# Tuning a helical minibinder against a helicase domain

A phenylalanine sits in the middle of this binding site, on a target helix that also presents a proline, a lysine and a leucine. The target is a Helicase/UvrB N-terminal domain-containing protein, possibly just one domain of it, and the binder is an 84-residue minibinder that meets it with two helices.

Target sequence: MKSIFGRTGSGKTLVMLQLVKEAQDKGNRVIVLTDTIIRETDRRLKALGGNIDDTKLQYIPTMLDFPALFKLLLELPEYPNVKTSVFIDHPLDSKFQKVVDDLVIPLEKHLNMEFCFTKQLADTNSASVVVTETDGVGTSVAKTLIYDKDAIKELVSLIY

Starting binder: SMSKKEIKKKIKETREVLREIKRQIAEAADENHDMIRKYFREGKVSEEEYDKFIDEKFEQVKQLVLLFLEYLDLLRELKKALKQ

Computed backbone of the complex, before any changes:
Amino acid sequence: MKSIFGRTGSGKTLVMLQLVKEAQDKGNRVIVLTDTIIRETDRRLKALGGNIDDTKLQYIPTMLDFPALFKLLLELPEYPNVKTSVFIDHPLDSKFQKVVDDLVIPLEKHLNMEFCFTKQLADTNSASVVVTETDGVGTSVAKTLIYDKDAIKELVSLIY
Amino acid sequence: SMSKKEIKKKIKETREVLREIKRQIAEAADENHDMIRKYFREGKVSEEEYDKFIDEKFEQVKQLVLLFLEYLDLLRELKKALKQ
């Protein structure tokens, strides 16, 4: 499981889209749950070098359609031969967080999935975006990658 | 120990259960979509009714997914046993 931490307006969604592009480069199936308009998401992904015509790329535009996500995920083969990267760019509420806490690790283990969430930092002096990856049991941070202000500025320049 | 014929029968039964779980998840997705339409588009459902429905639906789908994963593990073990 990966988490993308940043304050409001830090570029968390841009970092997420950079990770979407990287998942496409690996040949992964990609599912993106975002409240952002799909046309705008596609424009930004294409500007970052992503493939918006990829038949393995799917958008789910709202968290309110959560059963539809699981319907989609369970249509996969019983032995998935490609990783499915699931990106969730939506503020977690208590209902969603509870389902996530109970299902993410089992799904990653059994269906060859990787979940990635954007998360709002409550308080920080930094304009950086921090990407963490937890270990296979979800108890500790195994990897950290930092997008500092200059890295974010570069991503912004590509989409404008 | 189970014969290969008995293992094949169990595999078939397990796949039927997996298909039924998928069907129930698909039905839940349709019901959730209908409730979203009723609340946001038609305004025929109170916020309290909507919230209660969504909570119940999330819990139902969670339990179905967990059950699916249990039967998927069983299917994988049965297929392994069939191949030695």
């Amino acid at each position: 499981m990966k988490s993308i931490f940043g304050r409001t307006g830090s570029g968390k969604t841009l970092v997420m889209l950079q990770l979407v592009k990287e998942a496409q480069d690996k040949g992964n199936r990609v599912i993106v749950l975002t409240d952002t308009i799909i046309r705008e998401t596609d424009r930004r992904l294409k500007a970052l070098g992503g493939n918006i015509d990829d038949t393995k790329l799917q958008y789910i535009p709202t968290m309110l359609d959560f059963p539809a996500l699981f319907k989609l995920l369970l249509e996969l083969p019983e032995y998935p031969n490609v990783k499915t990267s699931v990106f969730i760019d939506h503020p977690l509420d208590s209902k969603f967080q509870k389902v996530v806490d109970d299902l993410v690790i089992p799904l990653e283990k059994h269906l060859n999935m990787e979940f990635c969430f954007t998360k709002q930092l409550a308080d920080t002096n930094s304009a950086s975006v921090v990407v963490t990856e937890t270990d296979g049991v979800g108890t500790s941070v195994a990897k950290t990658l930092i997008y500092d202000k200059d890295a974010i500025k570069e991503l912004v320049s590509l989409i404008y | 120990s189970m014969s290969k014929k008995e293992i094949k029968k169990k595999i078939k039964e397990t796949r039927e259960v997996l298909r039924e779980i998928k069907r129930q998840i698909a039905e839940a997705a349709d019901e959730n979509h209908d409730m979203i339409r009723k609340y946001f588009r038609e305004g025929k459902v109170s916020e309290e009714e909507y919230d209660k429905f969504i909570d119940e639906k999330f819990e139902q789908v969670k339990q179905l997914v967990l059950l699916f994963l249990e039967y998927l593990d069983l299917l994988r073990e049965l297929k392994k046993a069939l191949k030695q």

Every structure and every effect on binding described here was computed, and none was measured. The central phenylalanine is the target's F70. Target residues are always labelled as such, and all other residues and all mutations belong to the binder. A script chose the mutations and applied each pair to the best design so far.

Trial 1. V65N and L66M changed neighbours on the second helix, where V65 lay against target F70 and L103, and L66 against target L103. The predicted strength of binding shrank sharply. N65 kept target L103 but lost target F70, and M66 found no steady partner. A polar amide probably suited this oily patch poorly, though the methionine may have contributed.

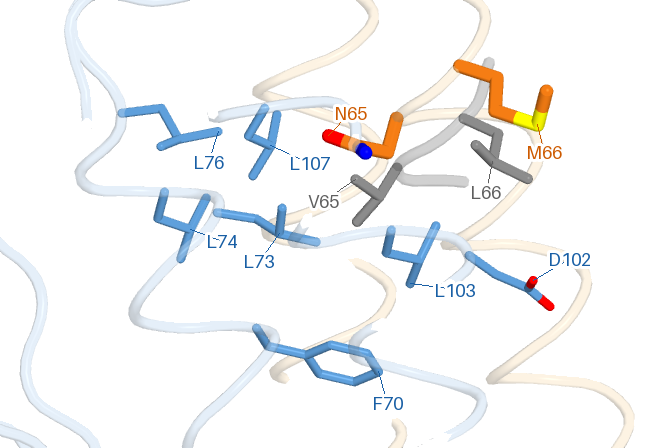
V65N and L66M near target F70, L103 and L107, with old side chains in gray, new ones in orange and target residues in blue. The close-ups each come from a single predicted structure, whose polar contacts are dashed; the text goes by what most predictions agree on, which may be fewer bonds.

Trial 2. I25G removed a first-helix side chain that rested on target K71. K62W replaced a second-helix lysine that touched target L103 and formed a salt bridge with target D102. Owing to the pair, the modelled complex weakened severely. No reliable pose emerged, so contacts could not explain why. Glycine offers no packing surface and destabilizes helices, while tryptophan may have been too bulky.

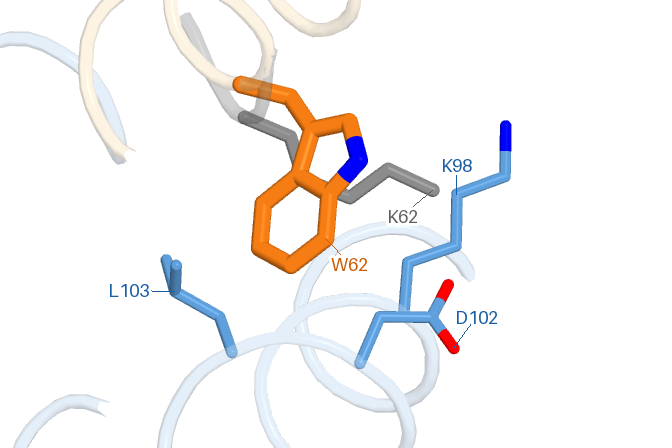
K62W beside target K98, D102 and L103.

Trial 3. H33R and K57L altered one residue on each helix: H33 had no steady contact, and K57 only grazed target P67. The binder bearing them outperformed the starting design in the prediction, and both were kept. R33 formed a salt bridge with target D65, and L57 settled against target F66. Each matched its neighbour's chemistry, so either could have helped.

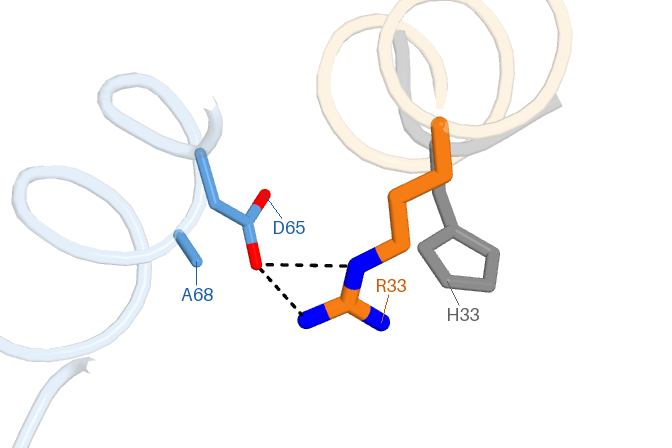
H33R beside target D65 and A68.

Trial 4. A26L enlarged an alanine touching target K71, and K79R swapped a lysine salt-bridged to target E78. With these made, the binder was expected to grip about as tightly as the best design so far, and neither was kept. L26 met target L74 instead, while R79 retained the bridge and hydrogen-bonded to target Y79. New contacts alone evidently did not guarantee a gain.

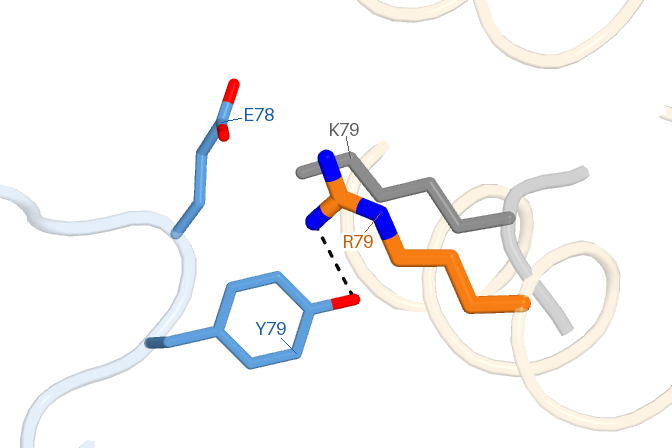
K79R beside target E78 and Y79.

Trial 5. F68I replaced a second-helix ring lying on target L74, and K79Y removed the charge paired with target E78. This binder was a weaker predicted hit than the best design so far. Neither new residue held a steady contact. Isoleucine probably lacked the ring's reach, and tyrosine could not form the salt bridge.

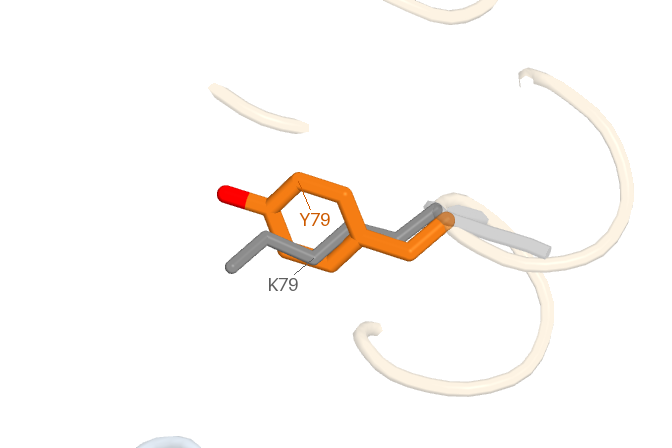
K79Y, with the old binder laid onto the new pose and no target residue near enough to draw.

Trial 6. I25D put an acid where isoleucine had touched target K71, and F68A trimmed away the ring on target L74. The variant lost much of its predicted affinity. It could not be placed on the target with confidence. Both mutations removed hydrophobic surface facing the same target helix, a plausible cause that no contacts could confirm.

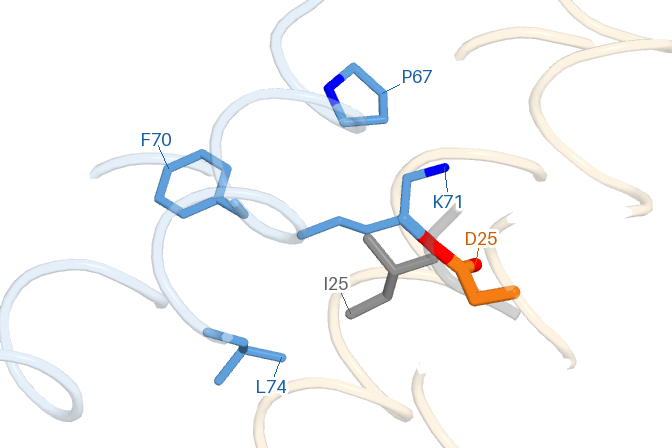
I25D among target P67, F70, K71 and L74.

Trial 7. K22I and I25E changed successive turns of the first helix, where K22 touched target L74 and I25 touched target K71. For this variant, computed binding strength fell steeply. Again there was no trustworthy pose. An acid near a lysine might look attractive, but position 25 probably needed to pack against the lysine's hydrocarbon stem, although K22I could share the blame.

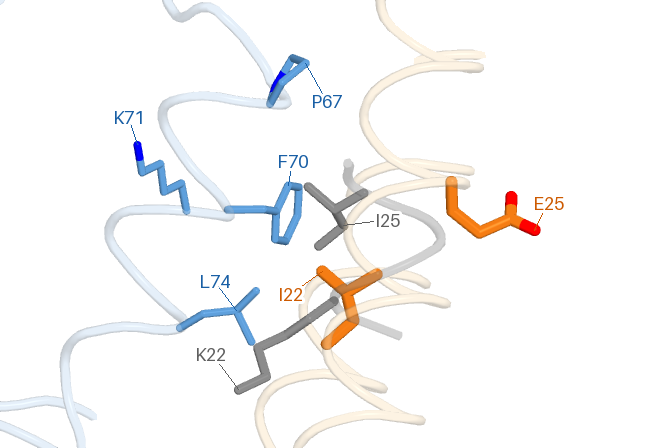
K22I and I25E with target P67, F70, K71 and L74.

Trial 8. A29V enlarged a first-helix alanine on target P67, while I36Q made a residue touching target L64 polar. The modelled complex strengthened, and both mutations were carried forward. V29 reached target P67, A68 and K71, Q36 had no steady contact in this model, and D51 gained a salt bridge with target K95. Valine filling spare room was the likeliest explanation, though it was not tested alone.

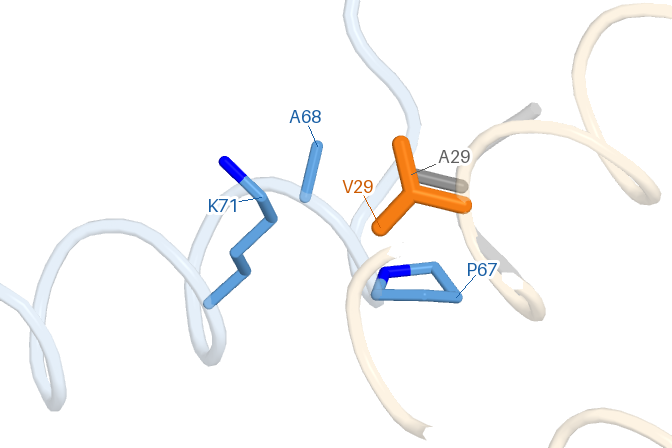
A29V beside target P67, A68 and K71.

Trial 9. V29L lengthened the valine on target P67, A68 and K71, and L66Y put a ring in place of a leucine on target L103 and P106. The binder bearing them fell far short of the best design so far in the prediction. L29 traded its former partners for target F70, Y66 kept only target L103, and L69 lost target L107. The larger side chains may have disturbed how the helices sat.

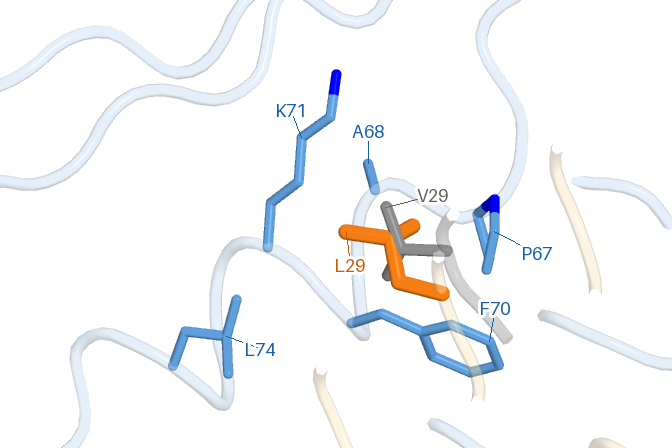
V29L among target P67, A68, F70, K71 and L74.

Trial 10. V61P replaced a second-helix valine touching target P67. K62V shortened the lysine that lay along target V99, D102 and L103 and bridged to that aspartate. Once these were made, the expected grip was far looser. The pose shifted, P61 met target F70, and V62 made only glancing contacts. Proline lacks the backbone hydrogen that a helix needs, making it a natural suspect.

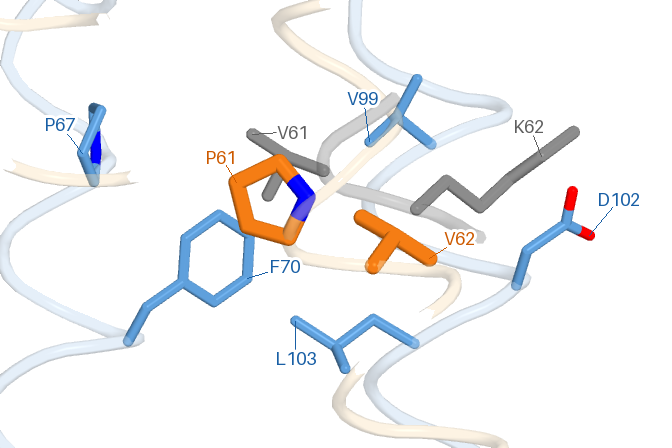
V61P and K62V with target P67, F70, V99, D102 and L103.

Trial 11. K8R changed a first-helix residue with no steady contact, and I25V slightly shortened the side chain on target K71. The result was a stronger predicted hit, and it became the best design so far. R8 stayed out of contact, but V25 touched target K71 and L74, and K22 gained a salt bridge with target E75, while D51 lost its bridge. A smaller, still hydrophobic residue may have let the helix settle better, though an indirect effect of R8 remained possible.

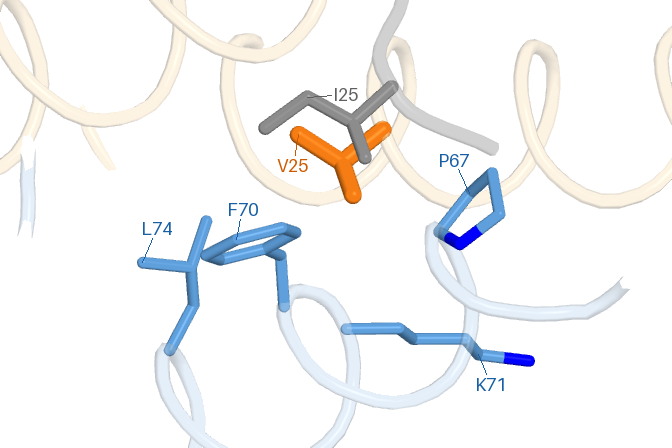
I25V among target P67, F70, K71 and L74.

Trial 12. N32D altered a first-helix asparagine that touched target P67 and hydrogen-bonded to the backbone of target L64. F58L replaced a second-helix ring nestled among target F66, K95, F96 and V99. Predicted affinity dropped heavily. D32 lost the hydrogen bond and sat near the like charge of target D65, while L58 no longer reached target F66. Repulsion and thinner packing were both credible causes.

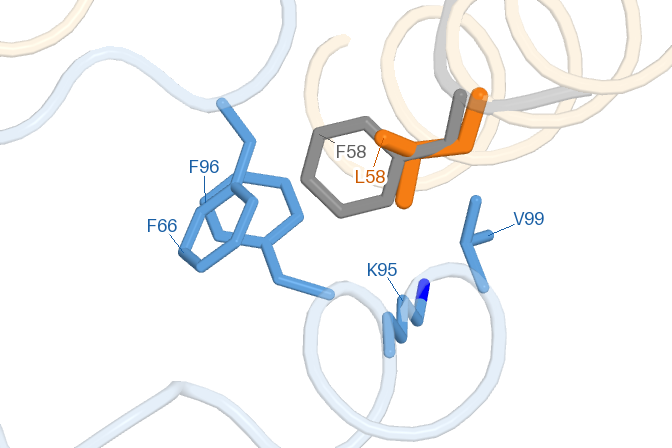
F58L among target F66, K95, F96 and V99.

Trial 13. D73A and R76F replaced second-helix residues that hydrogen-bonded to target H110, R76 doing so through the histidine's backbone. For this variant, the modelled strength of binding shrank. A73 had no steady contact, and F76 leaned on target Y79. That packing and new salt bridges to target E78 apparently did not repay the lost hydrogen bonds and the loss of K22's bridge.

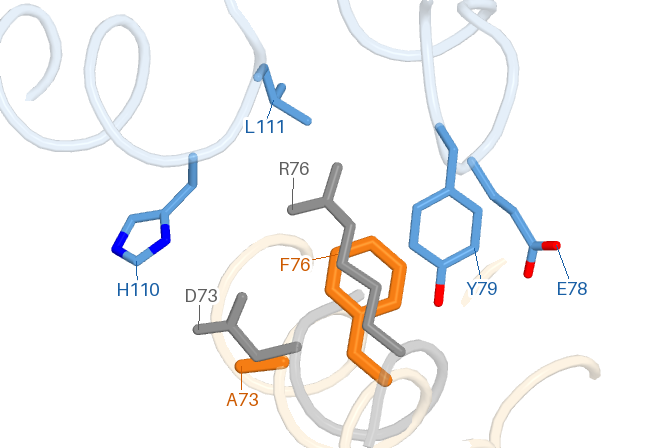
D73A and R76F with target E78, Y79, H110 and L111.

Trial 14. Q36V changed a glutamine that by now touched target L64, and K62V replaced the lysine on target D102 and L103. The complex was predicted to hold together as before, and the pair was not adopted. Both valines kept those neighbours, although the salt bridge to target D102 disappeared. That bridge therefore looked dispensable, which pointed to the proline as the main problem in trial 10.

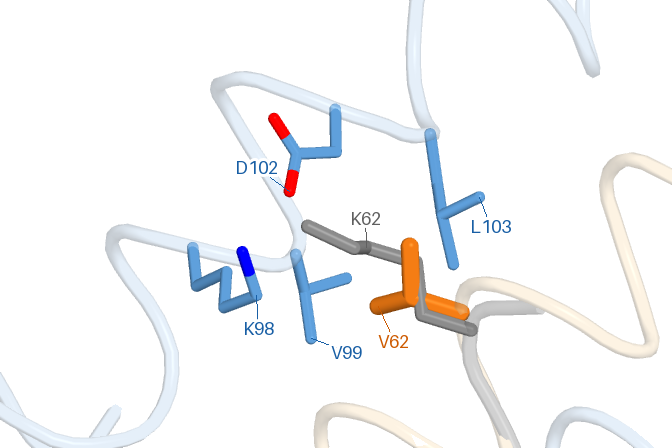
K62V beside target K98, V99, D102 and L103.

Trial 15. V29Y put a ring in place of the valine on target P67 and K71, and I54F enlarged a second-helix residue with no steady contact. The binder bearing them underperformed the best design so far in the prediction. Y29 spread over target D65, P67, A68 and K71, and F54 met target F66 and K95. These added contacts did not explain the decline, though crowding at position 29 would fit trial 9.

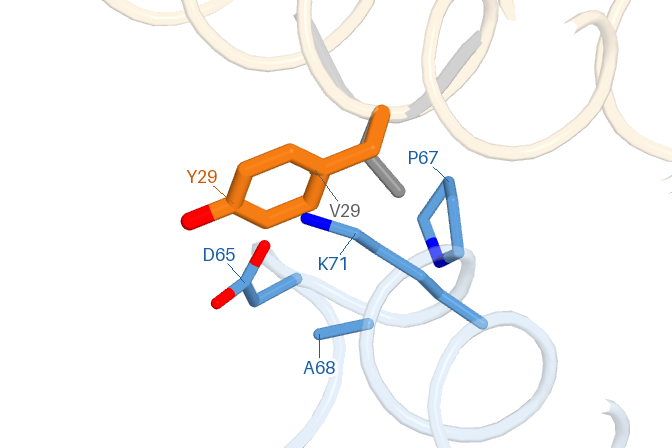
V29Y beside target D65, P67, A68 and K71.

Trial 16. Q36P replaced the glutamine on target L64, and F68Y added a hydroxyl to the ring on target L74 and P77. With both made, the binder was expected to grip much more loosely. P36 lost its contact, Y68 kept only target L74, and N32 lost its hydrogen bond. Proline may have distorted the first helix, and the hydroxyl may have suited its nonpolar surroundings poorly.

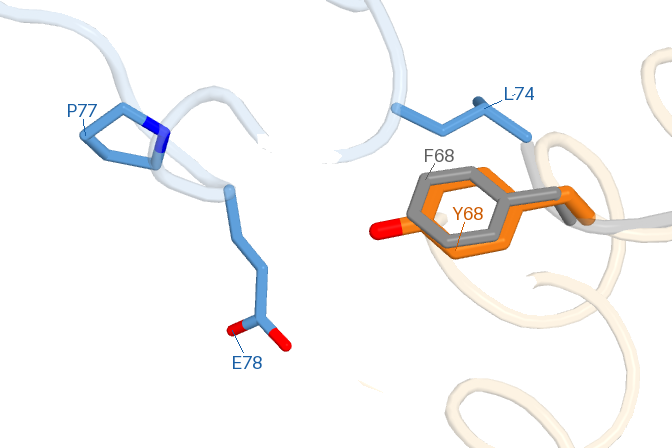
F68Y beside target L74, P77 and E78.

Trial 17. K22N shortened the lysine touching target L74 and bridging to target E75. L69H replaced a second-helix leucine surrounded by target P106, L107, H110 and L111. This binder was a far weaker predicted hit. No dependable pose was found, so any reason was conjecture: asparagine could not form the salt bridge, and histidine brought polarity into a largely hydrophobic pocket.

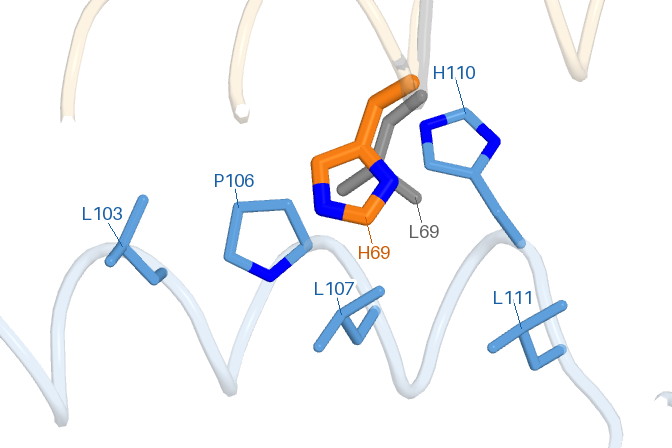
L69H among target L103, P106, L107, H110 and L111.

Trial 18. V29W greatly enlarged the valine on target P67 and K71, and F58M replaced the ring among target F66, K95, F96 and V99. The variant suffered a large loss of predicted affinity. W29 touched target P67, A68 and K71, M58 lost target V99, and the salt bridges from K22 and R33 disappeared. As in earlier trials, bulk at 29 or a missing ring at 58 could have been responsible.

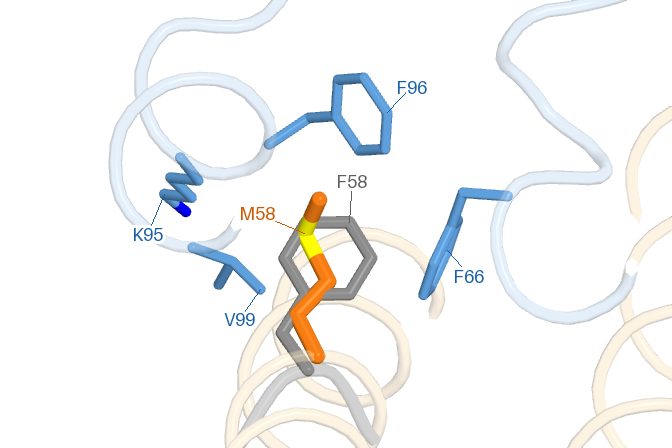
F58M among target F66, K95, F96 and V99.

The best design overall came from trial 11 and carried K8R, I25V, A29V, R33 in place of H33, I36Q and K57L. Its interface was modelled confidently, and it was predicted to bind far better than the starting design.

Final binder: SMSKKEIRKKIKETREVLREIKRQVAEAVDENRDMQRKYFREGKVSEEEYDKFIDELFEQVKQLVLLFLEYLDLLRELKKALKQ

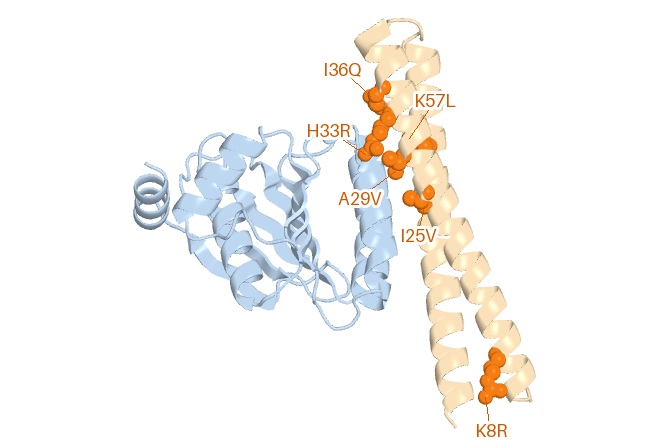
The whole final complex, with the target in pale blue, the binder in pale orange and side chains that differ from the start as orange spheres.

Because mutations came in pairs, preferences at single positions remained inferences. On the first helix, the predictions favored compact hydrophobic side chains: valine at 25 against target K71 and L74, and valine at 29 against target P67 and K71. On the second, they favored phenylalanine at 58 among target F66, F96 and V99, valines at 61 and 65 on target F70, leucine at 66 on target L103, phenylalanine at 68 on target L74 and P77, and leucine at 69 beside target L107 and L111.

Around that core, the predictions favored positive charges at 22 and 33, facing target E75 and D65, a neutral N32 bonded to the backbone of target L64, and D73 and R76 bonded to target H110. Positions 36 and 62 tolerated valine. The changes to avoid, on this computed evidence, were glycine or acids at 25, anything larger than valine at 29, an acid at 32, substitutes for the rings at 58 and 68, polar residues at 65 or 69, and proline within either helix.